The target is a carrier domain-containing protein from Vibrio.

Target sequence: MNIEQFIIDKLCIDKSEINERKLTRFFDEIDSFAFIDLIAQVENQFNIFVDLMDITFDQKASVNEVIEWFTQYAEN

Starting minibinder, 88 residues: SNDEREAARLRRKAERLRRRAERLRRRAERAAARGDMSDRTKKGLLIAIIFLDALAEAIEKIDRIEDLDRVEVSLNKIERFINKIEAQ

Predicted starting complex, target first:
């Protein structure tokens, strides 16, 4: 199972939704727990380490942008 | 009863994690206040503070021990980040 499918499954969304769904509110809302927890789950599943300083997307990122970030990060 | 004991165990773990989140928050604030921190590092510490505040709020609403275990994993990740910054 690749990172895209894993994240889609964990967020319980449809693949058609990944460009419309936002991870807004990381900096001022209840969804921040879900996001830090998602990072930890991806790290465990794919045996990688994500440094918080390397995160380049902001609160308006779509789910697809986050998936692409993780995919590129894991390849390096 | 078993339910009362489990609820007490939940409350004790939640309080321990809440205090840990508070301590990590203070460490991140002190690190961010250092005059020798780059703008990029300060941004990372501010992100960590936002996550710690969110985890503290989640702890108040959690009613399952398994979810507190997940909070604990997240706190460990944030602590590793703060440790890295403090060692610089």
């Amino acid at each position: 199972m690749n990172i895209e499918q894993f994240i889609i499954d964990k967020l319980c969304i449809d693949k058609s939704e990944i460009n419309e769904r936002k991870l807004t509110r990381f900096f001022d809302e209840i969804d921040s727990f879900a996001f830090i927890d998602l990072i930890a789950q991806v790290e465990n599943q794919f045996n990688i380490f994500v440094d918080l300083m390397d995160i380049t997307f902001d609160q308006k990122a779509s789910v697809n942008e986050v998936i692409e970030w993780f995919t590129q990060y894991a390849e390096n | 009863s078993n339910d009362e004991r489990e609820a007490a165990r939940l409350r004790r773990k939640a309080e321990r994690l809440r205090r840990r989140a508070e301590r990590l928050r203070r460490r991140a604030e002190r690190a961010a206040a250092r005059g020798d921190m780059s703008d990029r590092t300060k941004k990372g510490l501010l992100i960590a503070i936002i996550f710690l505040d969110a985890l503290a709020e989640a702890i108040e609403k959690i009613d399952r021990i398994e979810d507190l275990d997940r909070v604990e994993v997240s706190l460990n990740k944030i602590e590793r980040f703060i440790n890295k910054i403090e060692a610089q």

None of these binders was made or tested, so all structures and outcomes are predictions.

The first candidate, D67N+K77R+F81H+K84Q, ranked lower than the starting binder. It removed charges from a loop and the third helix, where it also exchanged lysine for arginine and made an aromatic side chain more polar. Neither design had a reliable placement on the target, so contacts could not explain the difference. The starting binder remained the parent sequence, the best design so far and the basis for the next candidate.

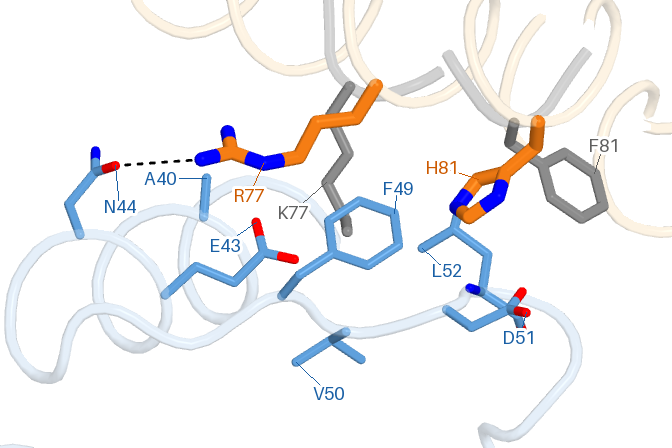
K77R and F81H near target E43, F49 and L52, with old side chains in gray, new ones in orange and target residues in blue. These views use one predicted model apiece and draw its polar contacts as dashes; the text goes by what most predictions agree on, which may be fewer bonds.

T41S left the ranking about the same and was not kept. It trimmed a methyl group from the binder's second helix, and the binder still had no well-defined position.

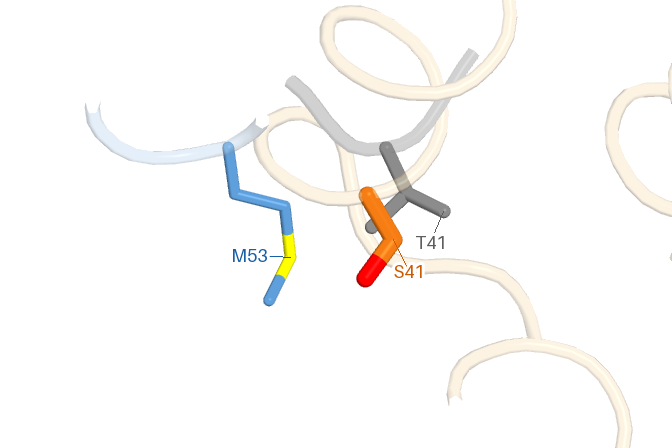
T41S beside target M53.

With S74V, the modelled interface improved. The binder now settled into a definite pose, with the new valine on its third helix resting against target F33, I36 and D37. Serine is small and polar, whereas valine probably gave the phenylalanine and isoleucine a nonpolar surface to bury themselves against. This became the parent sequence.

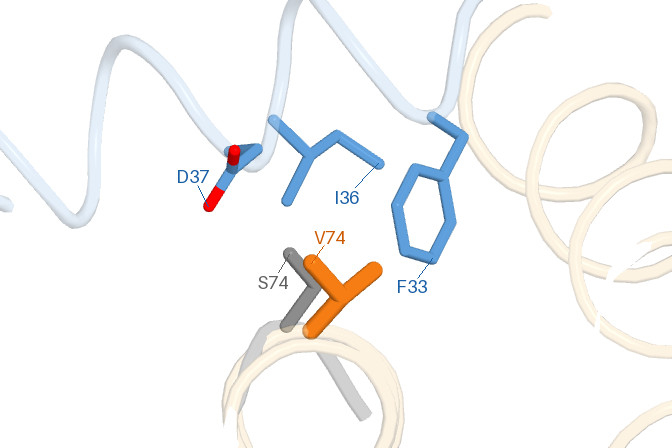
S74V with target F33, I36 and D37.

L46I, in the second helix, ranked lower. The leucine had made no consistent contact with the target, yet the pose became uncertain without it. Isoleucine branches closer to the backbone and is less suited to a helix, but the contacts themselves offered no explanation.

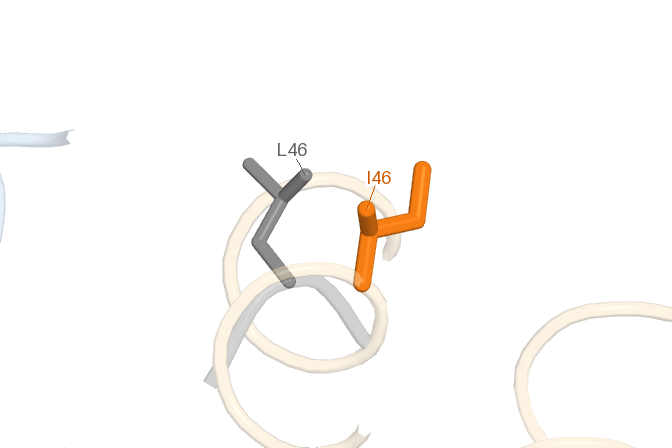
L46I overlaid on the parent's pose, with no target residue close enough to draw.

The modelled interface deteriorated with I50H. Binder I50, also in the second helix, had leaned on target F27, and the histidine version could not be placed with confidence. A polar ring was probably a poorer partner for that phenylalanine than a hydrocarbon side chain.

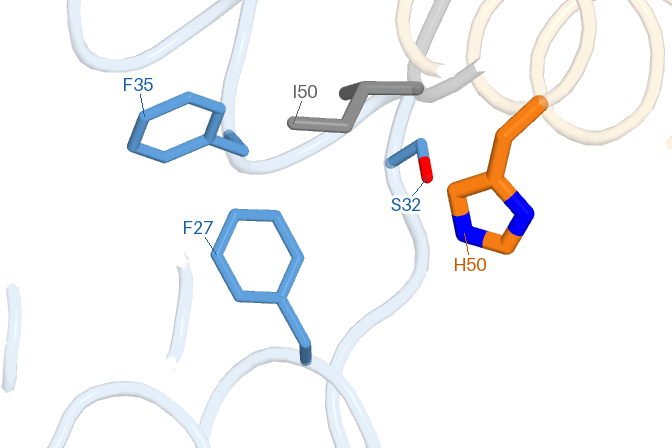
I50H overlaid on the parent's pose, near target F27, S32 and F35.

R40F+R70H+V71F+V74R ranked lower. In the parent, binder R40 grazed target M53, while on the third helix R70 formed a salt bridge with target D37, and V71 and V74 both met target F33. The candidate had no dependable pose. Putting a long, charged arginine into the nonpolar site at 74 was a plausible cause, though the changes were not separated.

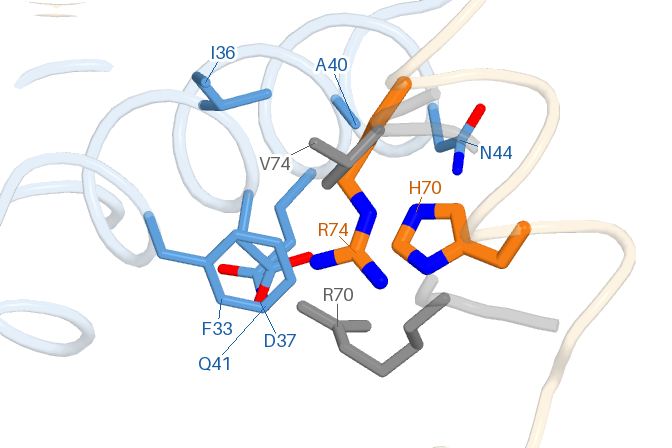
V74R and R70H near target F33, I36 and D37.

For R40Q+F81Y+K84G+I85V, the ranking was far lower. Three changes fell near the end of the third helix, where binder F81 had covered target L52 and M53, K84 had paired with target D51, and I85 had touched target M53. The pose was lost. Glycine cannot make that salt bridge and tends to loosen helices, and valine has less reach than isoleucine, so several effects may have added up.

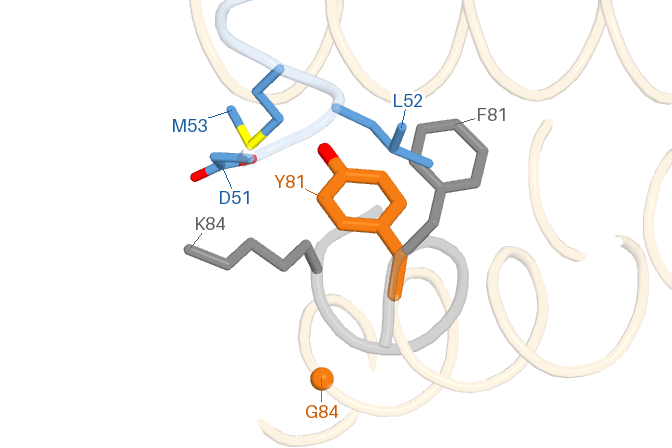
F81Y and K84G beside target D51, L52 and M53.

A54K ranked lower. This alanine on the second helix had sat against target S32 and I36, and with lysine no clear pose emerged. There was probably too little room for a long, charged side chain.

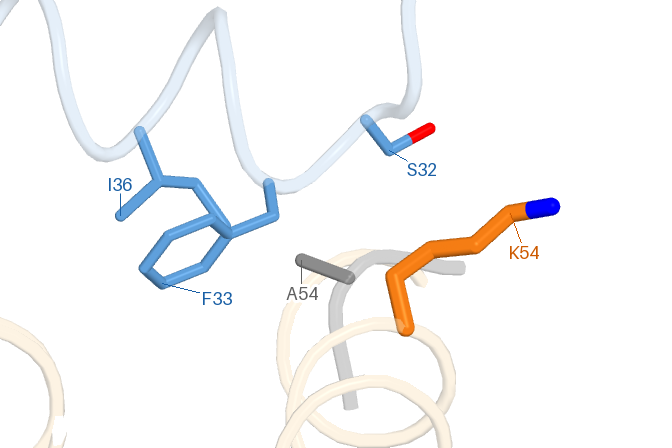
A54K with target S32, F33 and I36.

With E57R, the modelled interface deteriorated. Binder E57, on the second helix, had been close to the like charge of target D31, so a positive residue might have seemed attractive. However, the glutamate also hydrogen-bonded to the backbone of target S32 and F33. Arginine's side chain cannot accept such bonds, which may be why the placement became unreliable.

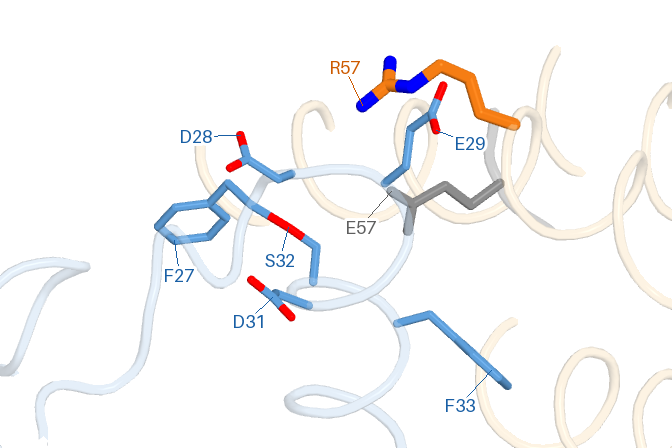
E57R near target D31, S32 and F33.

A58E+V71W+V74I+F81W ranked lower too. Binder A58, V71 and V74 had all clustered around target F33, with F81 farther along against target L52 and M53. Every replacement was larger, and one added a charge beside the target's aromatic ring. Crowding may explain the lack of a settled pose, but no single change could be blamed.

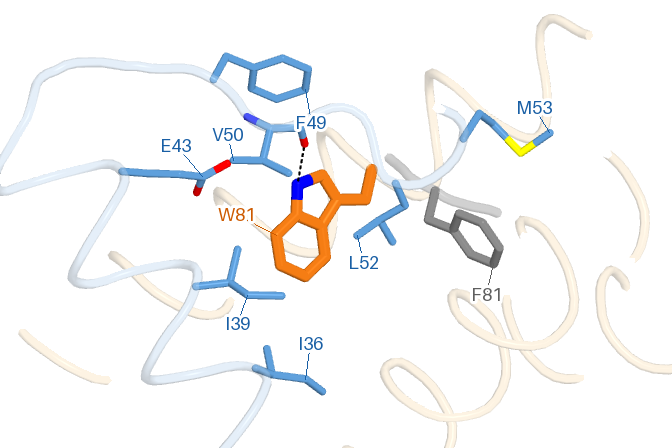
F81W among target I39, F49, L52 and M53.

I49E ranked far higher and became the parent sequence. The isoleucine on the second helix had had no regular partner, and the glutamate only brushed target Q59. More happened elsewhere: binder L46 gained contact with target Q59, and binder I47 with target L52 and M53, while binder K77 lost its contacts with target V50 and L52, and binder F81 left target M53. Replacing a nonpolar residue at the rim with a charged one may have helped define which face of the helix met the target.

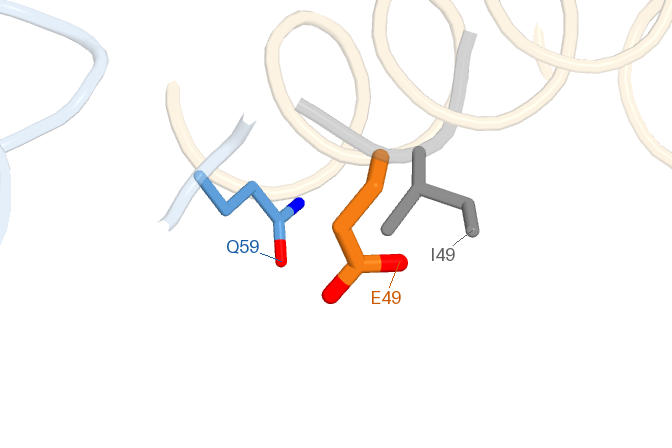
I49E next to target Q59.

L45R improved the modelled interface and was carried forward. Neither residue at this second-helix position made lasting contact with the target, so the contacts did not explain the gain. A positive charge may have suited the acidic target from a distance, or steadied the helix by pairing with binder E49 one turn away.

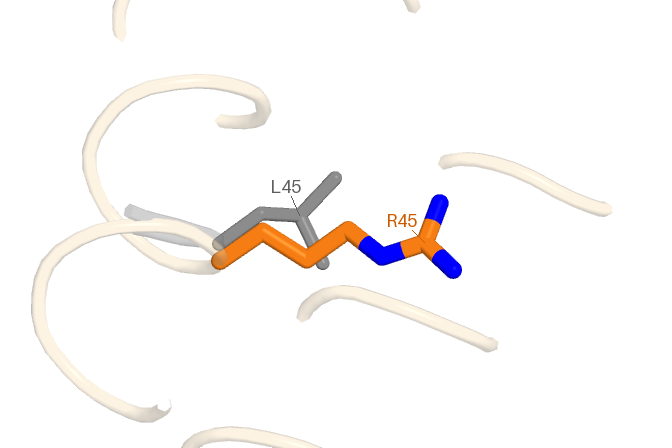
L45R, with no target residue near enough to show.

G44R+L46I+E57Q+F81Y ranked higher, and all four changes entered the parent sequence. On the second helix, R44 reached target M53 where glycine had had no steady contact, and position 46 moved from target Q59 to D58. Q57 removed the negative charge beside target D31 and hydrogen-bonded to the backbone of target S32 and F33, which the glutamate in this parent no longer did. On the third helix, Y81 kept an aromatic ring against target F49 and L52 and added a hydrogen bond to the backbone of target V50.

Nearby, binder K43 and I47 settled against target I55, although K43 lost a backbone hydrogen bond there and binder F51 left target I36. The new bonds at 57 and 81 were plausible contributors, but neither was tried alone. L46I and F81Y had both appeared in lower-ranked candidates, so either context mattered or their companions outweighed them.

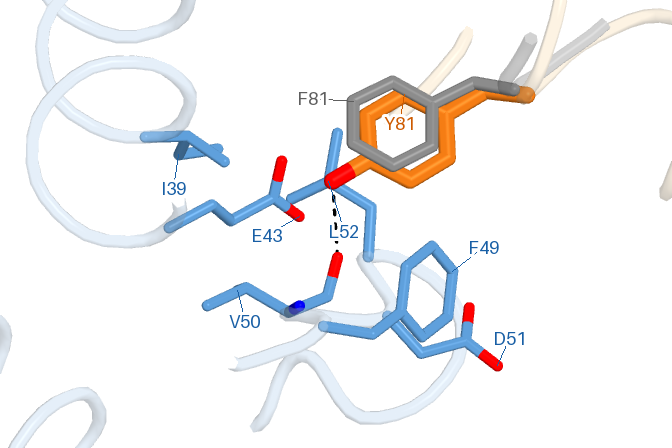
F81Y with target F49, V50, D51 and L52.

R70M made little difference to the ranking and was not adopted. The third helix gave up its salt bridge to target D37, and methionine lay against target F33 and D37 instead. Either the new packing compensated or the salt bridge had contributed little.

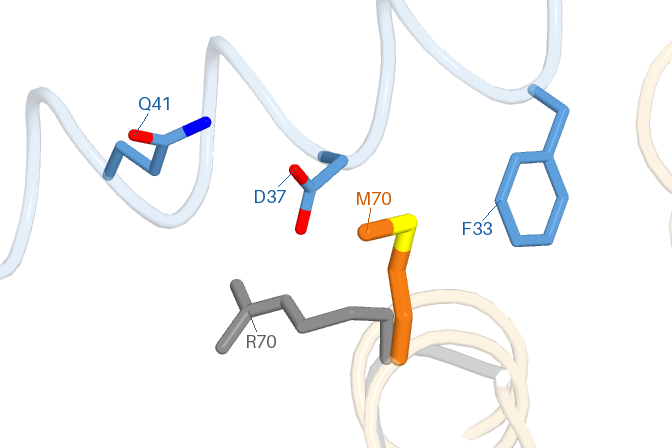
R70M near target F33, D37 and Q41.

A54G also ranked about level with the parent sequence, which stayed as it was. Glycine only skimmed target S32 and F33, where alanine had fitted closely, while binder K77 and I78 gained packing against target E43 and I36, respectively. Together with A54K, this suggested that the position tolerated shrinking better than a long, charged replacement.

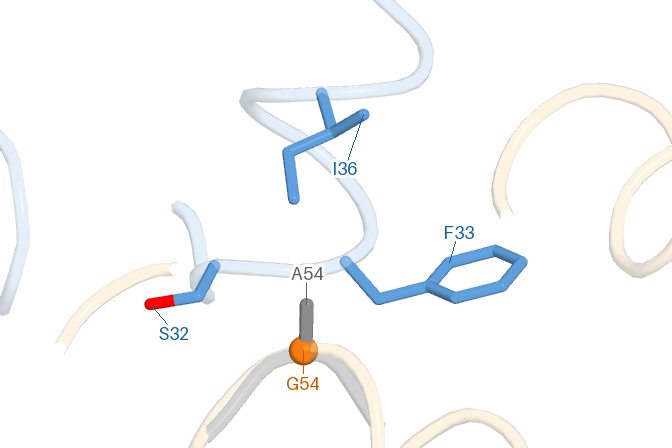
A54G beside target S32, F33 and I36.

The modelled interface deteriorated sharply with K43N+Q57E+V74P+Y81F. Binder N43 made hydrogen bonds to the backbone of target M53 and I55, but positions 57 and 81 lost their backbone bonds, and a negative charge returned beside target D31. Proline at 74 still touched target F33 and I36, yet it lost target D37 and may have distorted the third helix.

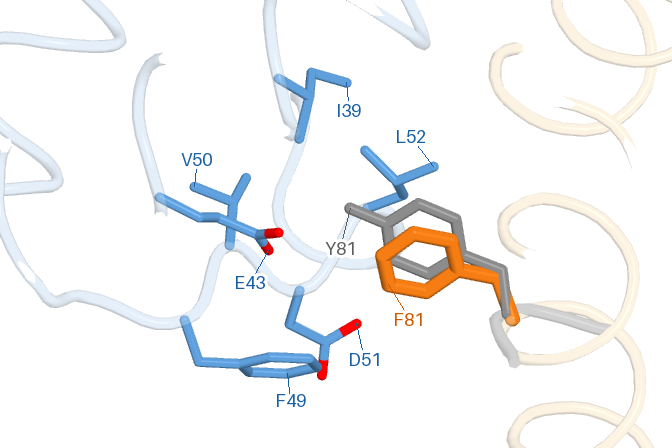
Y81F near target F49, V50 and L52.

K43H+Q57E+V74L+Y81F ranked far lower. The binder shifted, with position 43 moving from target I55 to D58, E57 left without a steady partner, and L74 retaining only target I36. Binder F81 lacked the bond to target V50, and binder I47 came away from target L52 and M53. New contacts from binder R44 and F51 apparently did not compensate. Sharing Q57E and Y81F with the previous candidate made those reversals suspects, without isolating either.

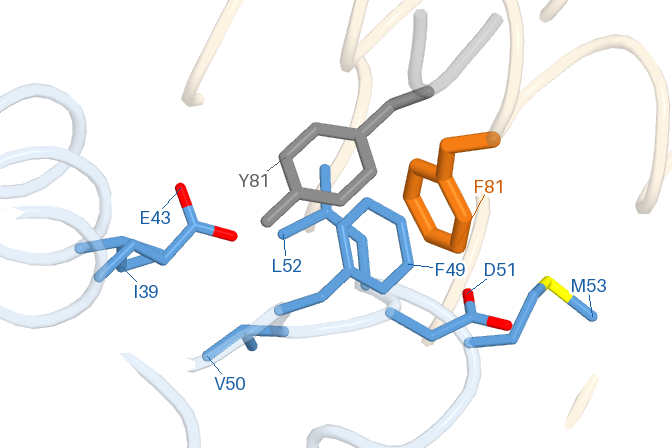
Y81F with target F49, V50, L52 and M53.

With K43Q+R70E+Y81H+K84A, the modelled interface deteriorated greatly. Binder E70 put a negative charge beside target D37, and A84 gave up the salt bridge to target D51. Binder Q43 bonded to the backbone of target I55, and H81 to that of target V50 and L52, so extra hydrogen bonds did not guarantee a gain. Poorer charge matching probably contributed, as might the packing lost at binder I47 and I50.

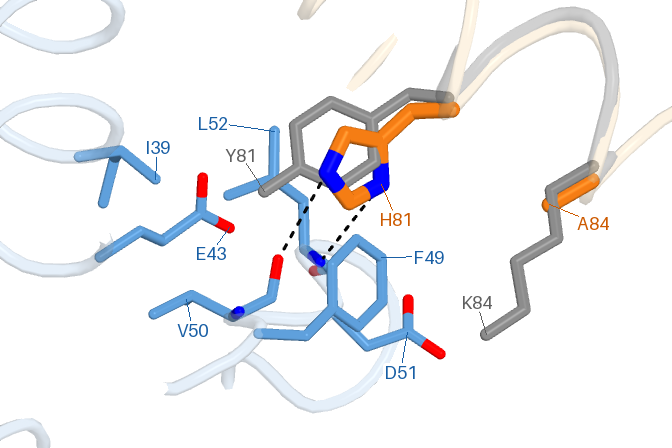
Y81H and K84A near target F49, V50, D51 and L52.

The best design overall carried G44R+L45R+L46I+I49E+E57Q+S74V+F81Y. It ranked far higher than the start and had a confidently predicted interface.

Final sequence: SNDEREAARLRRKAERLRRRAERLRRRAERAAARGDMSDRTKKRRIIAEIFLDALAQAIEKIDRIEDLDRVEVVLNKIERYINKIEAQ

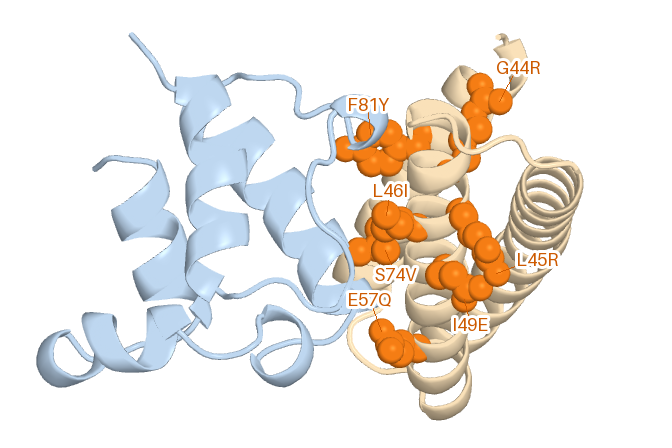
The final complex, with the target in pale blue, the binder in pale orange and side chains that differ from the start as orange spheres.

For this target, the predictions favored a nonpolar face built from the binder's second and third helices. Compact side chains at binder A54, A58, V71 and V74 surrounded target F33, with V74 also meeting target I36. Larger ones at binder I47, F51, Y81 and I85 covered the patch around target L52 and M53, while binder I50 lay against target F35.

Around that face, the favored design had a neutral glutamine at 57 and a tyrosine at 81 bonding to the target's backbone, although their benefit was seen only in combination with other changes. Binder R70, K77 and K84 paired with target D37, E43 and D51, respectively, and methionine served about as well at 70. Glutamate at binder position 49 and arginine at 45 each helped despite little or no direct contact.

The predictions disfavored histidine at binder position 50, lysine at 54 and arginine at 57. Less directly, the combined changes argued against bulky residues around target F33, proline or glycine in the third helix, and negative charges facing target D31 or D37.